The target is a bacterial helix-turn-helix domain-containing protein.

Target sequence: MNPRPLTDREQHLIDRYSYCQLGMTPQTFYAKWHVSQEAIAAICSRSTSTVRCWFRRGRSYRRPTAIDLRHLALMDFLLEHFEQMPPDLGTALCPPQQSKTEAQRRQKSIPP

Starting antibody Fv, numbered sequentially along each chain: VH: EVQLVESGGGLVQPGGSLRLSCAASGFTLSYFAMNWVRQAPGKGLEWVGQIRSKARGGTTHYAESVKGRFTISRDDSKNSLYLQMNSLKTEDTAVYYCARSKPGSRHLAYWGQGTTVTVSS VL: DIVMTQTPLSLSVTPGQPASISCKSSQSVQSKYGINYLNWVLQKPGQSPQRLIYEASNRASGVPDRFSGSGSGTDFTLKISRVEAEDVGVYYCMQTYTPPTFGQGTKLEIK

Backbone model:
């Protein structure tokens, strides 16, 4: 069975997502949203120690990857618009069979 | 389903006092910067003041035209914002709106329907 | 205070035609990280103000794509590519870099 062909609109969306260099730096995200480094770590699926290195200076500095920058840009959009999205957004993003434990939630929690 | 509903407007004489309320639903008011904005009859919008979120110390800021006469407060148990207006002047006649700032972009993303204050003899 | 100046103050447009509104700030409203704290608000006749554009160029949720914003620093523009009857009202620019200040408003009418 062959993969289905994409519509022109679907292809355009994938091209923009893949090639537009979508990204936001941790410094810009923090300056804008003022969330904890733990929240930034949860957004990017990184350890807090990794995220701490993004905010250091000199030889201790570690540069975030393009994927990290993309996660922050997408979360910037979601944080701006989530109140205008369907009220069941949490279920849509994490269906009930994938619910996390309380410990996992605390480790990765994002303030409102 | 964020909603803001103002109340407490009315007719008052110059030099009088009035307290406006803004009831918030669909969100926890103390997490956000909240604003009062007014509009005199036939005129444009004028920002009156802001109270910052609880996390930012709940500090208040005012337009120069109302500083010293108006006080913004909130009551977290009632999820409500207040504007205490003292020493009212005819120039304070306006529709008063409460509005919520979006934390990141800082734009006034949600507005109430307004309450009318008339200051006249 | 940052003074916001809009031009024109009144605009009469044939349906289907474009409209453009200019907003100029007395000081830059751009942060050191490049964010322009410039917003557009629409007040339709008899209604409360409603959000339209944030950060100079981003449409708020539910805003049709015929609305676009542009500019940076001190000079900003709101454009409507094809004006519709529902677009009538007063358009305000508003800066939120410092304590908010509004432009004078631009009244849009249909011819």
């Amino acid at each position: 069975m062959n993969p289905r062909p994409l519509t022109d609109r679907e292809q355009h969306l994938i091209d923009r997502y893949s090639y537009c260099q979508l990204g936001m730096t941790p410094q810009t995200f923090y300056a804008k949203w003022h969330v904890s480094q733990e929240a930034i770590a949860a957004i990017c699926s990184r350890s807090t120690s990794t995220v701490r290195c993004w905010f250091r200076r000199g030889r201790s500095y570690r540069r975030p990857t393009a994927i990290d920058l993309r996660h922050l840009a997408l979360m910037d959009f979601l944080l701006e618009h989530f109140e205008q999205m369907p009220p069941d957004l949490g279920t849509a993003l994490c269906p009930p069979q994938q619910s996390k434990t309380e410990a996992q939630r605390r480790q990765k929690s994002i303030p409102p | 389903e964020v909603q803001l509903v103002e109340s407490g407007g009315g007719l008052v004489q110059p030099g009088g006092s009035l307290r406006l309320s803004c009831a918030a639903s669909g969100f926890t008011l103390s997490y956000f910067a909240m604003n009062w904005v007014r509009q005199a009859p036939g005129k444009g919008l004028e920002w009156v003041g802001q109270i910052r979120s609880k996390a930012r110390g709940g500090t208040t800021h005012y337009a120069e035209s109302v500083k010293g006469r108006f006080t913004i407060s909130r009551d977290d148990s009632k999820n409500s914002l207040y504007l205490q207006m003292n020493s009212l002047k005819t120039e304070d006649t306006a529709v008063y709106y409460c509005a919520r700032s979006k934390p990141g972009s800082r734009h006034l993303a949600y507005w109430g329907q307004g309450t009318t204050v008339t200051v006249s003899s | 205070d940052i003074v916001m100046t809009q031009t024109p103050l009144s605009l009469s447009v044939t349906p289907g035609q474009p409209a453009s509104i200019s907003c100029k700030s007395s000081q830059s409203v751009q942060s050191k990280y490049g964010i322009n704290y410039l917003n557009w608000v629409l007040q339709k006749p008899g209604q409360s103000p409603q959000r339209l554009i944030y950060e100079a160029s981003n449409r708020a949720s539910g805003v049709p794509d015929r609305f676009s914003g542009s500019g940076s620093g001190t000079d900003f523009t709101l454009k409507i590519s094809r004006v519709e009857a529902e677009d009538v009202g007063v358009y305000y620019c508003m800066q939120t870099y410092t304590p908010p200040t509004f432009g004078q408003g631009t009244k849009l009418e249909i011819k």

Every structure and binding outcome here comes from prediction, and none has been measured.

## Mutant 1: G104R, R59Y

Consider heavy-chain G104R with light-chain R59Y. Relative to the parent, here the starting antibody, predicted affinity is sharply lowered. Heavy-chain Gly104 in CDR-H3 grazes target Lys32 and Trp33, and light-chain Arg59 in CDR-L2 grazes target His81. The mutant has no reliably modelled pose. Arginine at 104 may crowd the site and repel target Lys32, but either mutation could be responsible, and neither is kept.

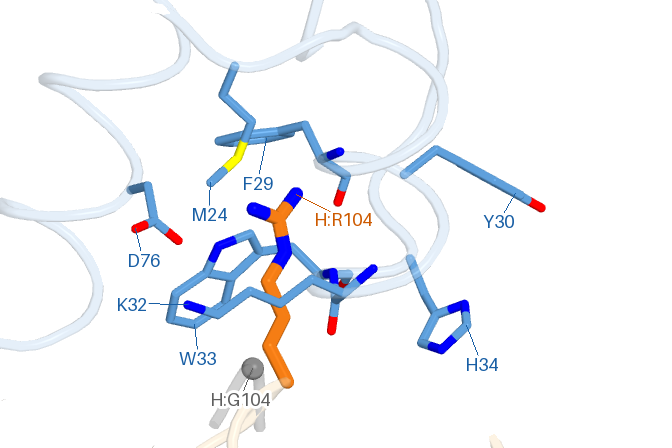
Heavy-chain G104R overlaid on the parent's pose, with the old residue gray, the new one orange and target residues, including Lys32 and Trp33, blue. Only one of the repeated predictions is pictured each time, with dashes for its possible hydrogen bonds; a bond that most other predictions lack is treated as absent in the text.

## Mutant 2: P103T, Y110W, I35T, S61K

Binding is examined for heavy-chain P103T and Y110W with light-chain I35T and S61K, and the prediction is a large loss. In the parent, heavy-chain Pro103 rests against target Trp33, and heavy-chain Tyr110 hydrogen-bonds to target Glu83 and Gln84. Light-chain Ile35 lies against target Thr28 and Lys32, while light-chain Ser61 hydrogen-bonds to target His81. With all these disturbed and no trustworthy pose, the cause cannot be narrowed down. The parent stays.

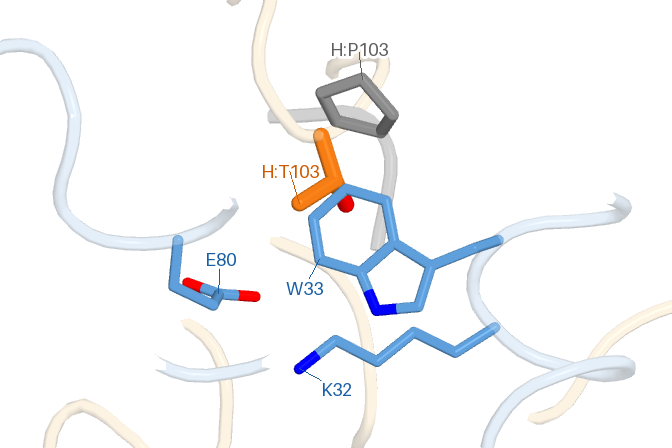
Heavy-chain P103T with target Lys32, Trp33 and Glu80.

## Mutant 3: N58K, Y97L

After light-chain N58K and Y97L, the antibody is predicted to hold the target more tightly than the parent does. Light-chain Asn58 in CDR-L2 has no lasting contact, whereas lysine there forms a salt bridge with target Asp76, despite coming near the like charge of target Lys32. Position 97 in CDR-L3 has no steady partner as tyrosine or leucine. The bridge is the likelier explanation, though it is not tested alone. Both mutations are carried forward.

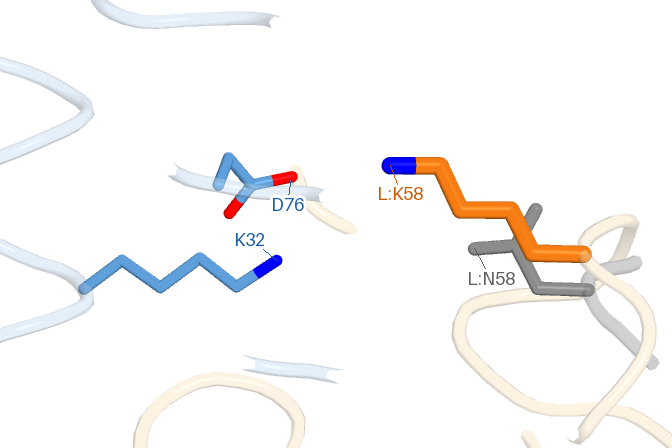
Light-chain N58K with target Lys32 and Asp76.

## Mutant 4: P103S, Q30K

Consider heavy-chain P103S with light-chain Q30K. Predicted affinity falls far below the parent's. Light-chain Gln30 in CDR-L1 has no steady contact to lose, so suspicion falls on heavy-chain Pro103. Its ring meets target Trp33 and restricts the loop's backbone, and a small, polar serine would probably do neither job as well. No dependable pose is available to confirm this, and the pair is dropped.

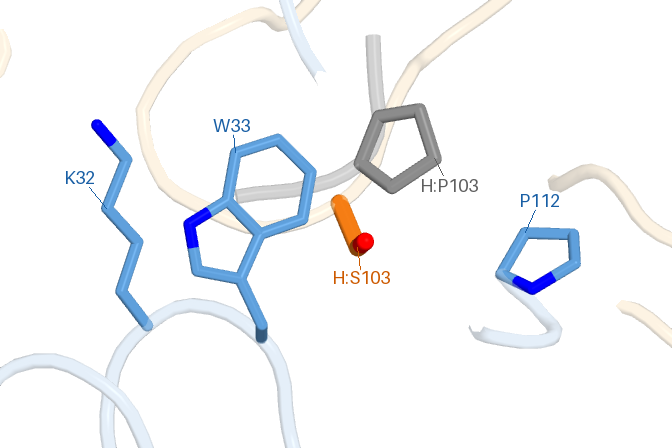
Heavy-chain P103S on the parent's pose, with target Lys32, Trp33 and Pro112.

## Mutant 5: R52Q, H107G

For heavy-chain R52Q and H107G, the computed result is a large loss of binding relative to the parent. Arg52 in CDR-H2 makes no regular target contact, while His107 in CDR-H3 hydrogen-bonds to target Glu80. Glycine removes that side chain and may slacken the loop, though the arginine could also matter indirectly. The mutant cannot be placed with confidence and is set aside.

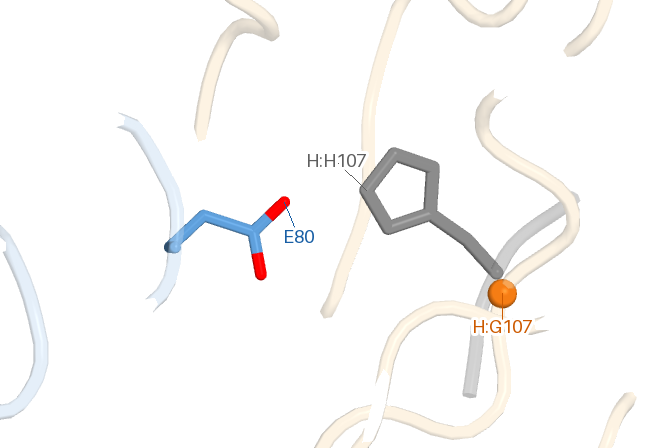
Heavy-chain H107G on the parent's pose, with target Glu80.

## Mutant 6: G104E, E55Q

After heavy-chain G104E and light-chain E55Q, the antibody is expected to hold on much more loosely than the parent. Light-chain Glu55 in CDR-L2 forms a salt bridge with target Lys32, and glutamine keeps its shape but lacks the charge. Putting a glutamate at heavy-chain 104, near the same lysine, apparently does not compensate and may itself fit poorly. No reliable pose emerges, and the parent stands.

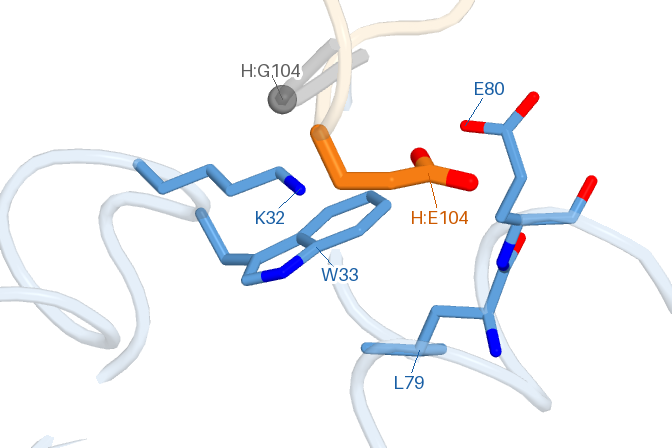
Heavy-chain G104E on the parent's pose, with target Lys32, Trp33, Leu79 and Glu80.

## Mutant 7: K102N, H107S

Consider heavy-chain K102N and H107S, both in CDR-H3. Relative to the parent, predicted affinity is raised. Heavy-chain Lys102 lies against target Glu80, hydrogen-bonds to its backbone and forms a salt bridge with target Glu83. Asparagine gives up the bridge, keeps the other contacts and adds a hydrogen bond to the Glu80 side chain. Heavy-chain Ser107 only brushes that glutamate, losing the histidine's hydrogen bond.

Other residues respond. Light-chain framework Arg51 trades its contact with target Gln84 for a salt bridge with target Glu80, and heavy-chain Val2 settles against target Glu83. The smaller side chains may let the interface rearrange around these acids, outweighing the lost bonds. Both mutations join the parent.

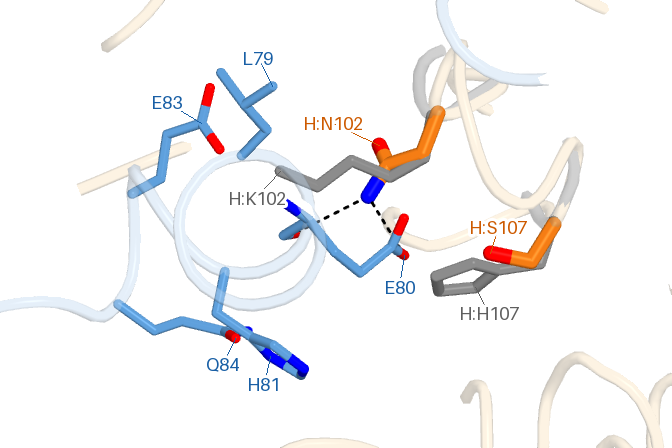
Heavy-chain K102N and H107S with target Glu80, Glu83 and Gln84.

## Mutant 8: G104E, Y110Q, Y33H, I35Y

Binding is examined for heavy-chain G104E and Y110Q with light-chain Y33H and I35Y, and the prediction is a steep loss. In the parent's CDR-L1, Tyr33 covers target Gln27 and Ala31, and Ile35 covers target Thr28 and Lys32. Histidine offers less packing surface than tyrosine, and tyrosine needs more room than isoleucine. Heavy-chain Gly104 also gains bulk and charge, and heavy-chain Tyr110, which bonds to target Gln84, is replaced. Without a credible pose, any of these could be the cause. None is kept.

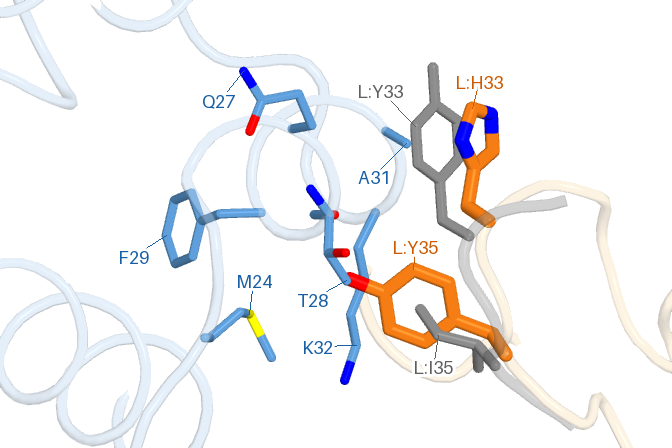
Light-chain Y33H and I35Y on the parent's pose, with target Gln27, Thr28, Ala31 and Lys32.

## Mutant 9: G104Q, S105G

After heavy-chain G104Q and S105G, the modelled antibody holds the target more loosely than the parent does. Where glycine only grazes target Lys32 and Trp33, heavy-chain Gln104 hydrogen-bonds to their backbone. However, heavy-chain Gly105 loses the serine's hydrogen bond to target Glu80, and the antibody adopts a different pose. New bonds in another pose need not repay what the old one provides. The parent is retained.

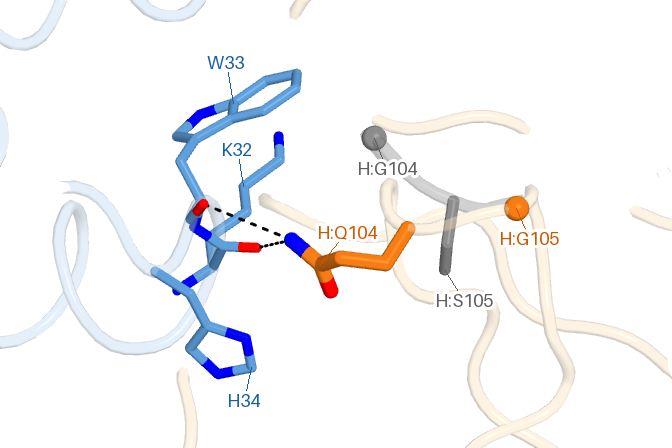
Heavy-chain G104Q and S105G with target Lys32, Trp33 and His34, the parent overlaid on the mutant's pose.

## Mutant 10: I35L, Y37W

Consider light-chain I35L and Y37W in CDR-L1. Predicted affinity is neither clearly raised nor lowered. Leucine sits against target Thr28 and Lys32 as isoleucine does, suggesting that an aliphatic side chain of this size is enough. Light-chain Tyr37 has no steady contact, and the larger tryptophan only just reaches target Lys32. Neither mutation is adopted.

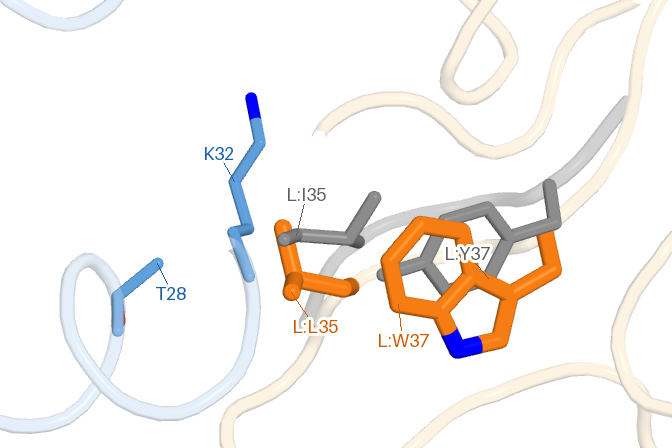
Light-chain I35L and Y37W with target Thr28 and Lys32.

## Mutant 11: R100F, S107R

For heavy-chain R100F and S107R, computed binding shows a large loss against the parent. Arg100 in CDR-H3 forms a salt bridge with target Glu83, which phenylalanine cannot do. Arginine at heavy-chain 107 might seem suited to nearby target Glu80, but could crowd a glutamate that already has several partners. The pose is too uncertain to check either idea, and the pair is discarded.

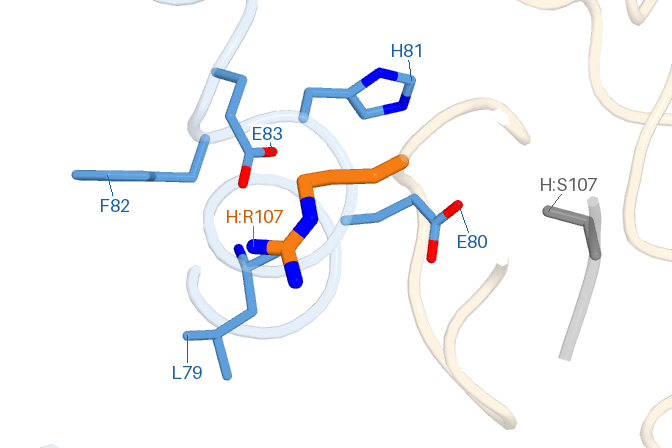
Heavy-chain S107R on the parent's pose, with target Glu80, His81 and Glu83.

## Mutant 12: S105H, Y110L, K58D, S61H

After heavy-chain S105H and Y110L with light-chain K58D and S61H, the predicted hold is far looser than the parent's. Aspartate at light-chain 58 would face target Asp76 with a like charge in place of a salt bridge. The heavy-chain mutations remove hydroxyl-bearing residues that bond to target Glu80 and Gln84, and light-chain His61 adds bulk where serine meets that same glutamine. No convincing pose separates these possible costs, and the parent stays.

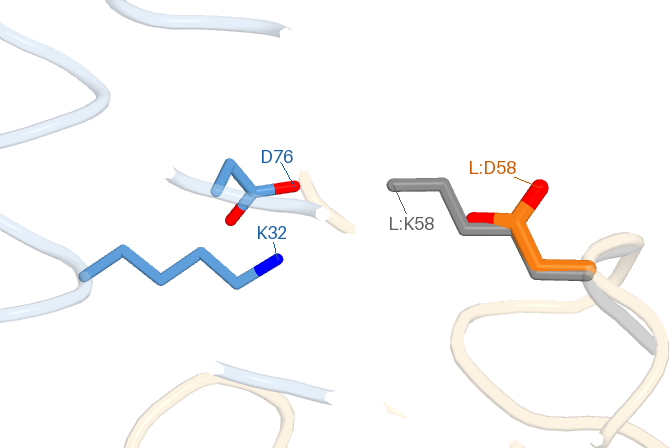
Light-chain K58D on the parent's pose, with target Lys32 and Asp76.

## Mutant 13: K58E, S61T

Consider light-chain K58E and S61T. Predicted affinity is greatly lowered, and the pose is unresolved. An acid at light-chain 58 could in principle pair with target Lys32, yet both acidic versions fare badly, suggesting that target Asp76 is the more important neighbour. Both mutants also enlarge light-chain Ser61 beside target Gln84, so charge may not be the whole story. Neither mutation is kept.

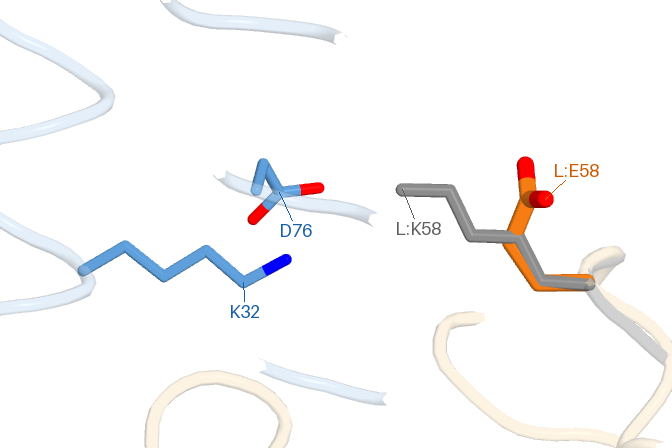
Light-chain K58E on the parent's pose, with target Lys32 and Asp76.

## Mutant 14: A55K, S31A, P99L, P100V

Binding is examined for heavy-chain A55K with light-chain S31A, P99L and P100V, and the result is a predicted gain over the parent. These positions, in CDR-H2, CDR-L1 and CDR-L3, have no steady target contact before or after, so contacts do not explain the gain. Replacing adjacent prolines might reshape CDR-L3, but that is conjecture. All four mutations are carried forward.

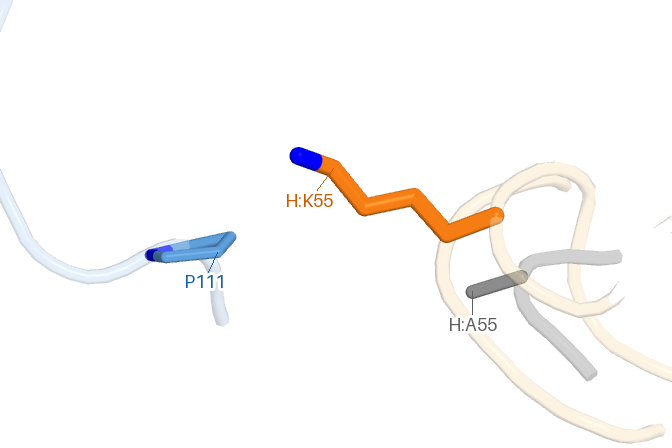
Heavy-chain A55K with target Pro111.

## Mutant 15: G104L, Q30K

After heavy-chain G104L and light-chain Q30K, the antibody is predicted to hold on far more loosely, with no settled pose. Basic, acidic, polar and now hydrophobic replacements of heavy-chain Gly104 all appear in losing mutants. The spot beside target Lys32 and Trp33 may need glycine's small size or backbone freedom. It is never changed alone, however, and Q30K, though it removes no steady contact, also features in an earlier loss. The parent is unchanged.

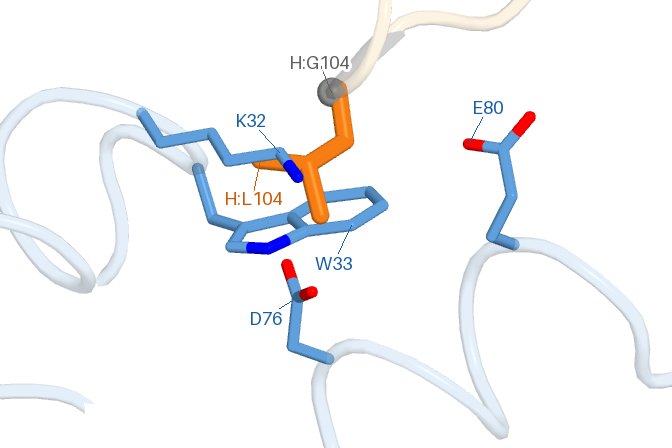
Heavy-chain G104L on the parent's pose, with target Lys32, Trp33, Asp76 and Glu80.

## Mutant 16: F32Y, Y110P, Y54T, E55W

Consider heavy-chain F32Y and Y110P with light-chain Y54T and E55W. Computed affinity drops steeply. Light-chain framework Tyr54 lies against target Glu80 and His81 and hydrogen-bonds to the latter, a reach threonine probably lacks. Tryptophan cannot reproduce the bridge from light-chain Glu55 to target Lys32, nor proline the bonds from heavy-chain Tyr110 to target Glu83 and Gln84. Heavy-chain Phe32 in CDR-H1 has no lasting contact. The mutant yields no reliable pose and is dropped.

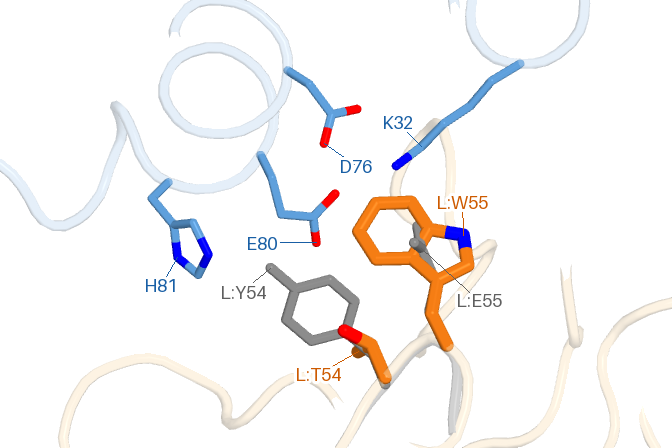
Light-chain E55W and Y54T on the parent's pose, with target Lys32, Asp76, Glu80 and His81.

## Mutant 17: N102H, S105D, Y33W, Y54N

For heavy-chain N102H and S105D with light-chain Y33W and Y54N, the prediction is a large loss of binding. Heavy-chain Asn102 and Ser105 both hydrogen-bond to target Glu80, which an aspartate would probably repel. Light-chain Tyr54 loses the ring that meets target Glu80 and His81, while light-chain Tyr33, against target Ala31 and Lys32, grows bulkier. With the pose in doubt, the loss cannot be apportioned, and the parent remains.

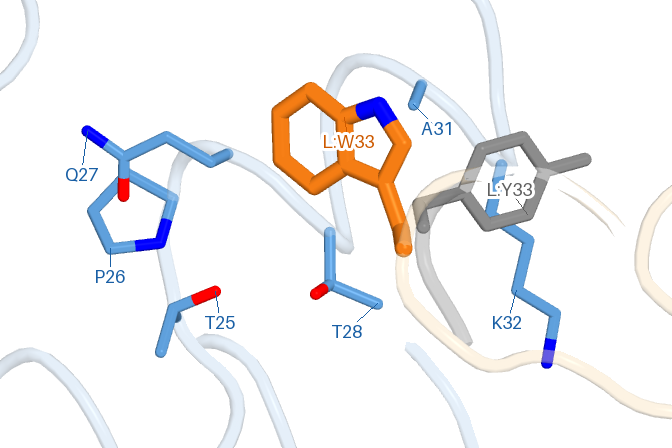
Light-chain Y33W on the parent's pose, with target Gln27, Thr28, Ala31 and Lys32.

## What the predictions favor

The best design overall is mutant 14: VH: EVQLVESGGGLVQPGGSLRLSCAASGFTLSYFAMNWVRQAPGKGLEWVGQIRSKKRGGTTHYAESVKGRFTISRDDSKNSLYLQMNSLKTEDTAVYYCARSNPGSRSLAYWGQGTTVTVSS VL: DIVMTQTPLSLSVTPGQPASISCKSSQSVQAKYGINYLNWVLQKPGQSPQRLIYEASKRASGVPDRFSGSGSGTDFTLKISRVEAEDVGVYYCMQTLTLVTFGQGTKLEIK

It carries heavy-chain A55K, K102N and H107S with light-chain S31A, N58K, Y97L, P99L and P100V. Its predicted binding is far better than the starting antibody's, and its interface is modelled with moderate confidence.

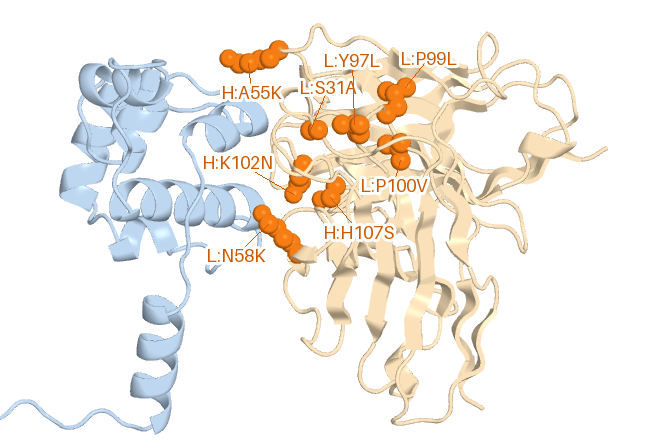
The final complex, with the target pale blue, the antibody pale orange and side chains that differ from the start as orange spheres.

The predictions favor positive charges and hydrogen-bond donors facing the target's acidic residues. Light-chain Lys58 pairs with target Asp76, light-chain Arg51 with target Glu80, and heavy-chain Arg100 with target Glu83. Around target Glu80, they also favor compact, neutral polar residues: heavy-chain Asn102 and Ser105, with Ser107 nearby.

Tyrosines supply both packing and hydrogen bonds, at light-chain 54 against target Glu80 and His81, and at heavy-chain 110 against target Glu83 and Gln84. Heavy-chain Val2 and light-chain Ser61 add packing alongside. The target's Thr28, Ala31 and Lys32 patch is best served by an aromatic ring at light-chain 33, isoleucine or leucine at light-chain 35, and an acid at light-chain 55.

The predictions disfavor acids at light-chain 58 or heavy-chain 105, replacement of heavy-chain Pro103 or Gly104, and loss of the contacting tyrosines or of the charges at heavy-chain 100 and light-chain 55. Because every mutant combines mutations, each of these preferences remains an inference.